Student: What surface does the binder cover on this nuclear transport factor 2 family protein from the Bacteroidota/Chlorobiota group?

Target: MNKLLIAFCLFIVVLYSCDNNTTYKSNSSEIKAVEDFIVDYYAVMSSRNWTDYSDFFAEKATLTTIWFDTSDTNPQIFTNTISEFVGQTANGPDSQPIFEEKPLTIDVEIKNNLASVWVKYEAKFGSENELIEWKGYDLFSLLKFNDKLYITSITYVSDE

Starting binder: SMSKDSARKLLRKVQTKLPAIQKALEASSDDDSSDAIELVEKTMRRADALLEELDQEDDGDDEVSDPEVRRFLIQAVKAFFFFRIP

The predicted pose of the binder on its target:
């Protein structure tokens, strides 16, 4: 008899009971801002502008990864400050004509002024005749301070 | 996938970079660098072994068959080109 009308009215009531329209838009806007920050990070890194690169980071931020040998059960963990990384770019990313990192997926979680971001990245390094490409994951920790986002750490691995 | 020619060239780039790192580590007279020197020496031996393996492959396909070659190159690029290694 009126089952379809009752279902439709219940659906409408559920929609009107959501009183978070402004909050919902603010949350989407905050996520977009973090996503844009991450896209800009990879663009600046790929441009090899190491001054602008450094400005993404809090002063004592770190880059951490792991290296292991399949014949060795004791892997090595490498941690650099941003100053240490930038201090050797002539021997690293700047040493080859091709260096690029691109975000493939960006997954943002925000809690107050803290954000975590899982990024699947794709990387290229070398020259046209001697190019290596791989994928991996960056896990970013971000803090918001004075209306600006800062990276406090990146822990990362390669995958393929 | 990675071509055998690209893998050889990249392995040789790793081999070329490592002696300079080893020399810098050895010149650091007051630093306890023995673990880092050993890591560089292991990496050099591993690069030599993988190059020899590639020279022995004959399959008509240009792709590297041993996935360890690709994994080694990615790690070596990360460790020796992107990080300040002791």
């Amino acid at each position: 008899m009126n089952k379809l009308l009752i279902a439709f009215c219940l659906f409408i009531v559920v929609l009107y009971s959501c009183d978070n329209n402004t909050t919902y838009k603010s949350n989407s806007s905050e996520i977009k801002a973090v996503e844009d920050f991450i896209v800009d990070y990879y663009a600046v890194m790929s441009s090899r502008n190491w001054t602008d690169y450094s400005d993404f980071f809090a002063e004592k931020a770190t880059l951490t990864t792991i290296w292991f040998d399949t014949s060795d059960t004791n892997p090595q963990i490498f941690t650099n400050t941003i100053s240490e990384f930038v201090g050797q770019t002539a021997n690293g990313p700047d040493s080859q004509p091709i260096f690029e990192e691109k975000p493939l997926t960006i997954d943002v979680e925000i809690k107050n002024n803290l954000a975590s971001v899982w990024v699947k990245y794709e990387a290229k390094f070398g020259s046209e005749n001697e190019l290596i490409e791989w994928k991996g994951y960056d896990l970013f920790s971000l803090l918001k301070f004075n209306d600006k986002l800062y990276i406090t750490s990146i822990t990362y691995v390669s995958d393929e | 996938s990675m071509s055998k020619d690209s893998a050889r060239k990249l392995l040789r780039k790793v081999q070329t970079k490592l002696p300079a790192i080893q020399k810098a580590l050895e010149a650091s007279s007051d630093d306890d660098s023995s673990d880092a020197i050993e890591l560089v020496e292991k990496t050099m031996r591993r690069a030599d072994a993988l190059l020899e393996e590639l020279d022995q492959e004959d399959d008509g396909d240009d792709e590297v068959s041993d996935p360890e070659v690709r994994r080694f190159l990615i790690q070596a690029v990360k460790a020796f080109f992107f990080f300040r290694i002791p």

Tutor: It covers strands, loops and parts of helices, a mix of aromatic, aliphatic and polar residues. Structures and outcomes alike are computed, with each effect judged from a predicted interface and nothing measured in a lab.

Student: What do the binder edits M2F, in the opening loop, and R70M, in helix 3, do?

Tutor: Predicted affinity decreases, so the parent sequence stays. Neither version docks reliably, leaving no contacts to explain why.

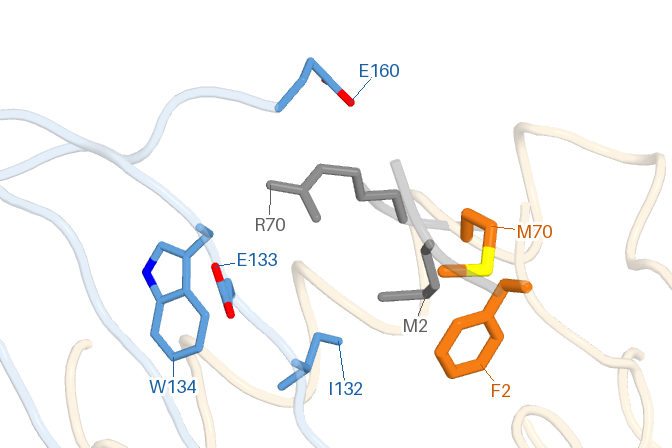
R70M and M2F near target I132, E133 and W134, with old side chains gray, new ones orange and target residues blue. In every panel, a dashed line is a polar contact in that particular model; a bond that most other predictions lack is treated as absent in the text.

Student: And Q75R with A79L, in helix 3?

Tutor: The modelled interface improves, and both are kept. A defined pose appears: R75 forms salt bridges with target D72 and E160 and hydrogen-bonds to the D69 backbone, while L79 rests against target W67 and F78. Matching charge and added hydrophobic bulk may both contribute.

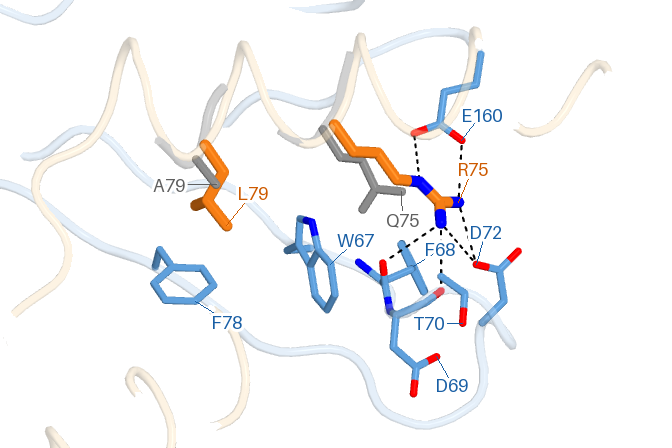
Q75R and A79L with target W67, D69, D72, F78 and E160.

Student: What about I21F in helix 1 with R70H?

Tutor: This is expected to be a stronger binder and becomes the parent sequence. H70 keeps arginine's hydrogen bond to the target E133 backbone and adds contact with I132, perhaps because its compact ring fits there. Position 21 makes no lasting contact either way, though its effect isn't isolated.

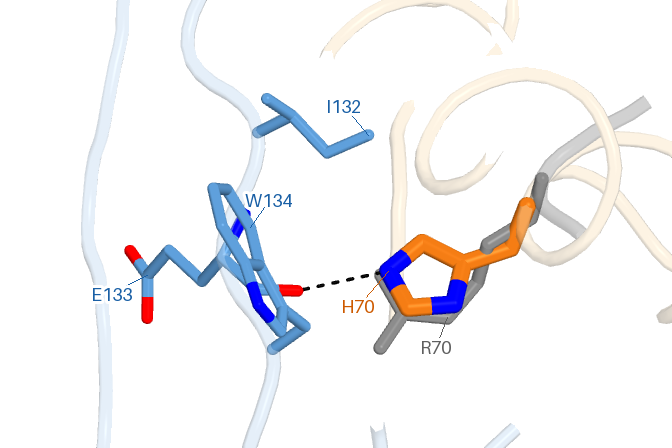
R70H with target I132, E133 and W134.

Student: S6H in helix 1, L39H in helix 2, and R71H and F72S in helix 3?

Tutor: Predicted affinity decreases sharply, and the mutant, with no settled pose, is dropped. In the parent sequence, S6 hydrogen-bonds to the target N129 backbone, L39 touches W67, D69 and Q76, R71 meets E160, and F72 meets T70. Any of these losses could matter.

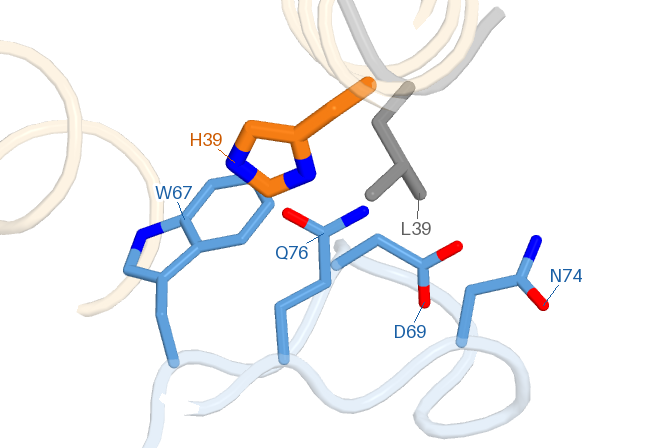
L39H, laid onto the earlier pose, with target W67, D69, N74 and Q76.

Student: R75K and V77A, in helix 3?

Tutor: They are predicted to be very harmful and are discarded. Docking becomes uncertain. Lysine keeps the charge but may not reproduce arginine's network with target D69, D72 and E160, while alanine offers target F125 less surface than valine.

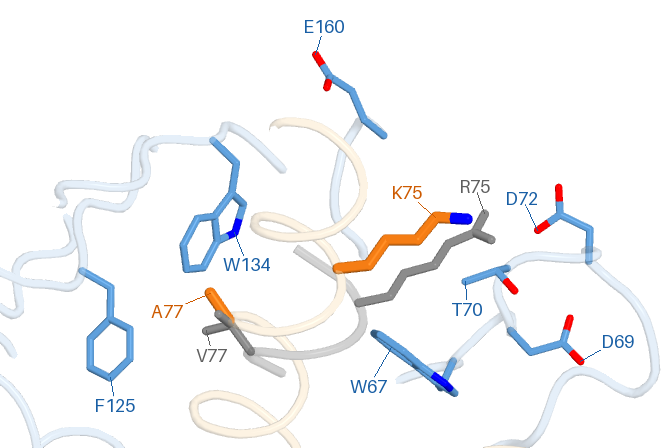
R75K and V77A with target D69, D72, F125 and E160.

Student: E68T and L73W in helix 3, with F82K and F83N in the tail loop?

Tutor: The modelled interface deteriorates badly, so the parent sequence stands. Binder E68 and L73 only graze the target, but F82 lies against its P93, F99 and F125, and F83 against T65, W67 and F78. Putting polar groups on those largely hydrophobic patches may explain why no reliable pose remains.

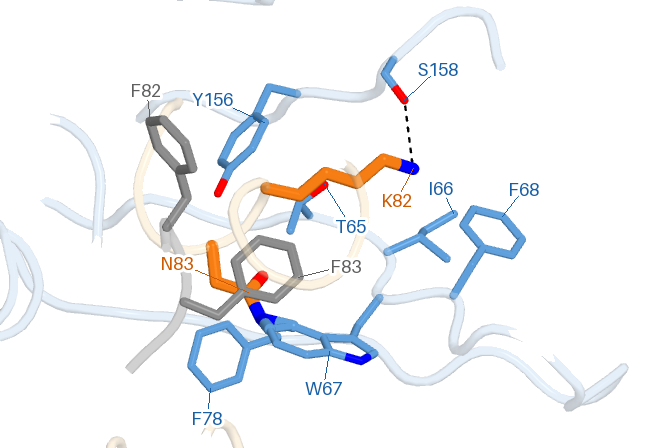
F83N and F82K with target T65, W67, F78 and Y156.

Student: L10M and K13E in helix 1, K42R in helix 2, and F81W in helix 3?

Tutor: They are predicted to be harmless but no better, and aren't kept. W81 extends phenylalanine's contacts to target P93, F99 and W134, while binder F82 loses P93 and F99. M10 adds target L131, and R42 preserves a salt bridge to D69, but E13 replaces a salt bridge to E130 with like charges side by side. Gains and losses may cancel.

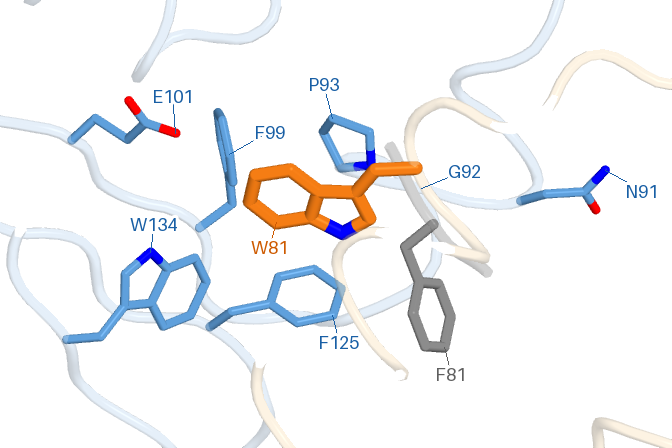
F81W with target G92, P93, F99, F125 and W134.

Student: K9R and K13S in helix 1, with F80M and F82V around the end of helix 3?

Tutor: Predicted affinity increases, and all are carried forward. The pose shifts: R9 trades lysine's contact with target E130 for a hydrogen bond to the N129 backbone, S13 hydrogen-bonds to E130, and binder K17 takes over the salt bridge there. M80 makes no steady contact, and V82 gives up phenylalanine's hydrophobic patch, so that ring is apparently dispensable. No single edit can be credited.

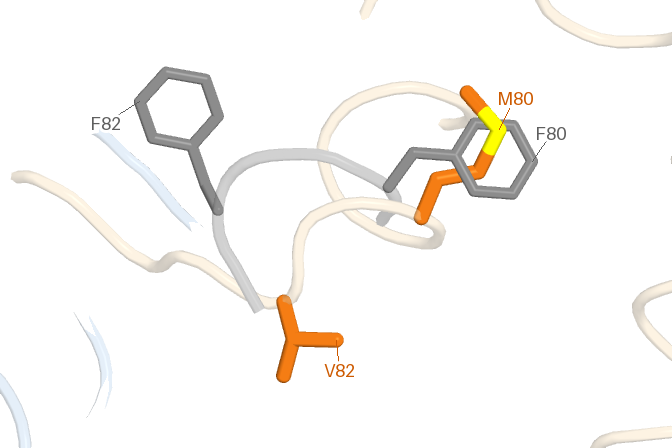
F82V and F80M, with the old binder laid onto the new pose and no target residue close enough to draw.

Student: H70N, with R84W and I85V in the tail?

Tutor: This is expected to be a much weaker binder and is set aside. It lacks a dependable pose. In the parent sequence, H70 contacts target E133 and W134, R84 lies along F78 with its backbone bonded to Y156, and I85 nestles among M45, F85, P93 and F99. The cause can't be singled out.

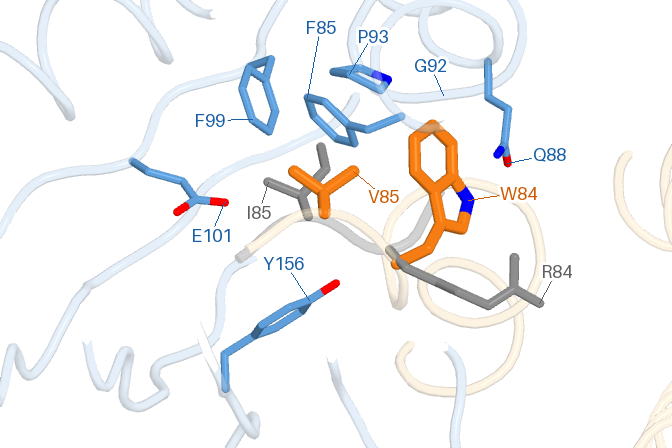
I85V and R84W with target F85, P93, F99 and Y156.

Student: R84W with L10R?

Tutor: The pair is expected to reduce affinity and isn't kept. The pose moves, and W84 merely brushes target F78 and Y156, without the backbone hydrogen bond. R10 loses leucine's hold on target E130, L131 and I132, and binder R9 and S13 lose their hydrogen bonds. A charged side chain probably suits that partly greasy spot poorly.

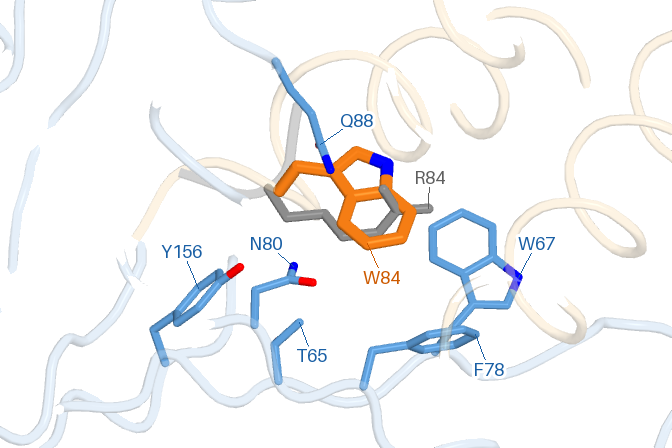
R84W with target W67, F78, N80, Q88 and Y156.

Student: A76I in helix 3 with R84S?

Tutor: The modelled interface deteriorates severely, and both are dropped. No clear pose survives. Isoleucine may crowd target T70, which alanine only skims, and serine lacks arginine's reach along target F78. Every replacement of R84 has had company, so its importance remains an inference.

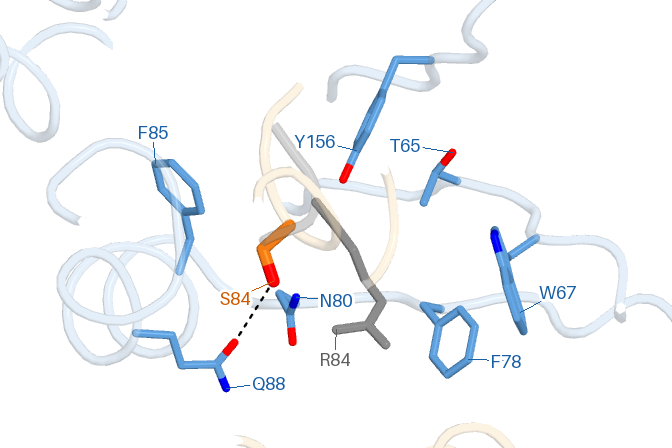
R84S with target W67, F78, N80 and Y156.

Student: T43L alone, in helix 2?

Tutor: It is predicted to be very harmful, so threonine stays. T43 touches and hydrogen-bonds to target T70. Leucine is larger and has no hydroxyl, either of which could explain the loss of a defined pose.

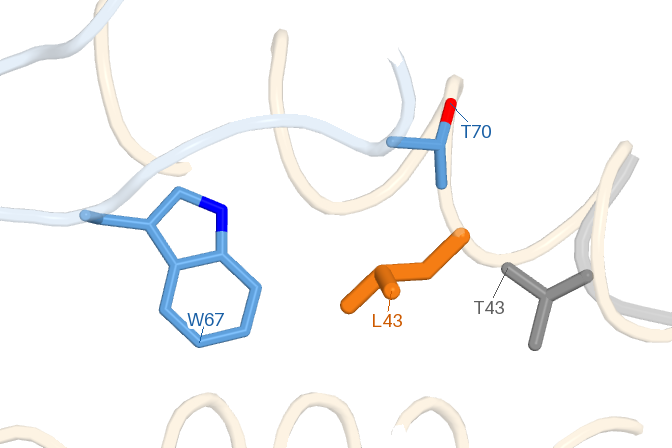
T43L with target W67 and T70.

Student: I74V, in helix 3?

Tutor: This edit is expected to enhance affinity and joins the parent sequence. Valine keeps isoleucine's contact with target W134 and adds I132, while binder K78 also reaches W134. Removing a methylene may let the helix settle closer.

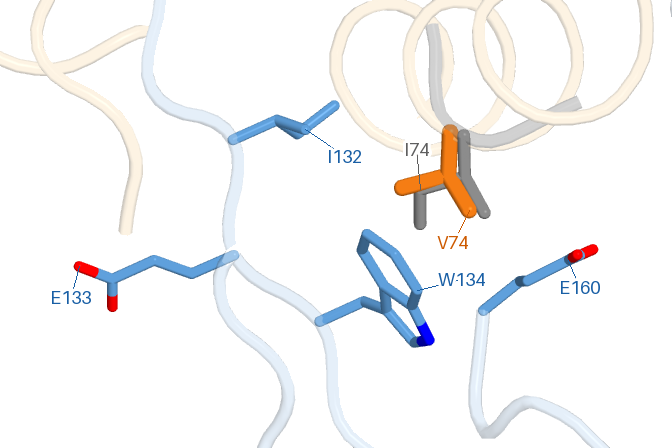
I74V with target I132, E133, W134 and E160.

Student: F72L, in the same helix?

Tutor: Predicted affinity decreases steeply, so phenylalanine stays. Its ring rests on target T70, and with leucine the binder finds no convincing placement. Hydrophobicity alone seems insufficient, and the broad, flat ring may be needed, which also fits the mutant containing F72S.

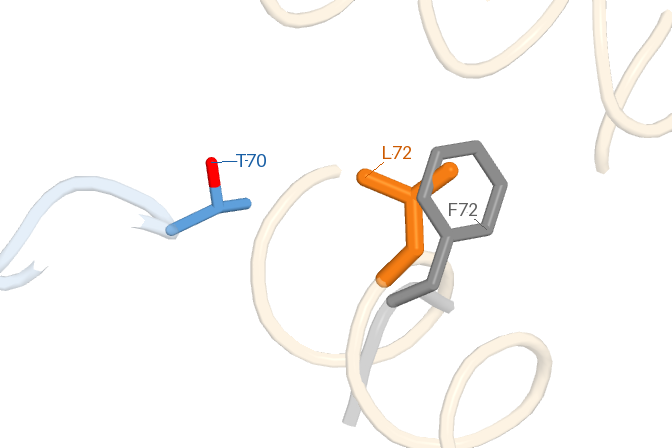
F72L with target T70.

Student: L39N and L73Y in the helices, with I85M and P86V in the tail?

Tutor: This mutant is expected to be a far weaker binder and is rejected. Its placement is unresolved. Binder L39 normally touches target D69, L73 grazes I132, I85 meets F85, P93 and F99, and P86 lies against L63, I154 and Y156. The tail's shape may matter, but the helix edits could equally be responsible.

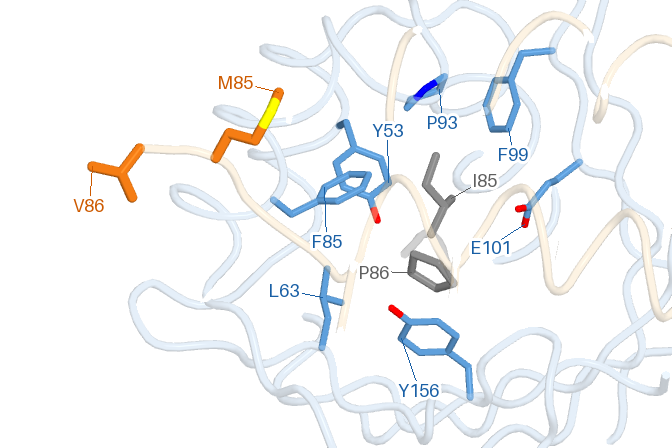
I85M and P86V, laid onto the earlier pose, with target L63, F85, F99 and Y156.

Student: K17R in helix 1, V77I in helix 3, and I85V?

Tutor: Together they are predicted to be helpful and are kept. R17 preserves the salt bridge to target E130, and I77 still meets F125 and I132. V85 retains isoleucine's partners and adds target M45, while binder F83 gains P93 and P86 gains target F85. The tail may sit more snugly, and I85V alone seems unlikely to explain the earlier decline with H70N and R84W.

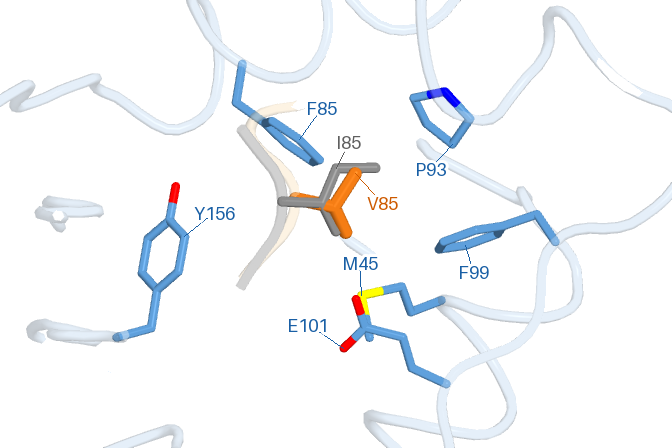
I85V with target M45, F85, P93 and F99.

Student: Which design is best overall?

Tutor: That last mutant, with a confident modelled interface and far higher predicted affinity than the start: SMSKDSARRLLRSVQTRLPAFQKALEASSDDDSSDAIELVEKTMRRADALLEELDQEDDGDDEVSDPEVHRFLVRAIKLMFVFRVP

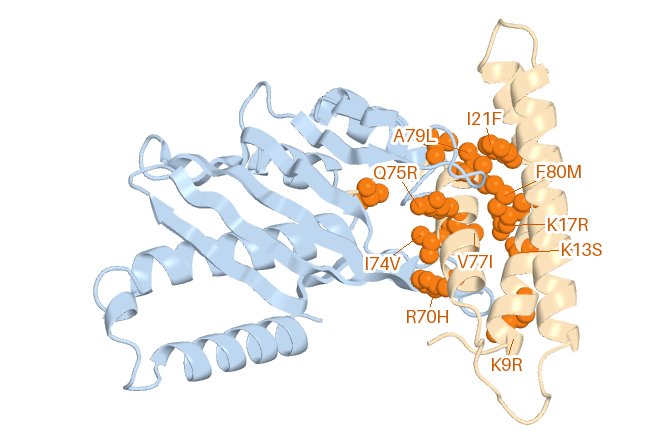
The final complex, with the target pale blue, the binder pale orange and side chains that differ from the start as orange spheres.

Student: So what does this target want from a binder?

Tutor: The predictions favor hydrophobic side chains of the right size, bordered by polar partners. In helix 3, valine at 74, isoleucine at 77, leucine at 79 and phenylalanine at 81 cover target W134, I132, F125 and W67. In the tail, F83, V85 and P86 fill the region around target P93, F99 and Y156, with R84 alongside.

At the edges, they favor R75 for acidic target D72 and E160, H70 at the E133 backbone, and binder R9, L10, S13 and R17 along target N129 to I132. Target T70 is best met by the binder's small hydroxyl at 43 and aromatic ring at 72.

The clearest things to avoid are leucine at 43 or 72. With less certainty, since the edits came in groups, avoid charge at 10, a polar residue at 83, and replacing R75 or R84.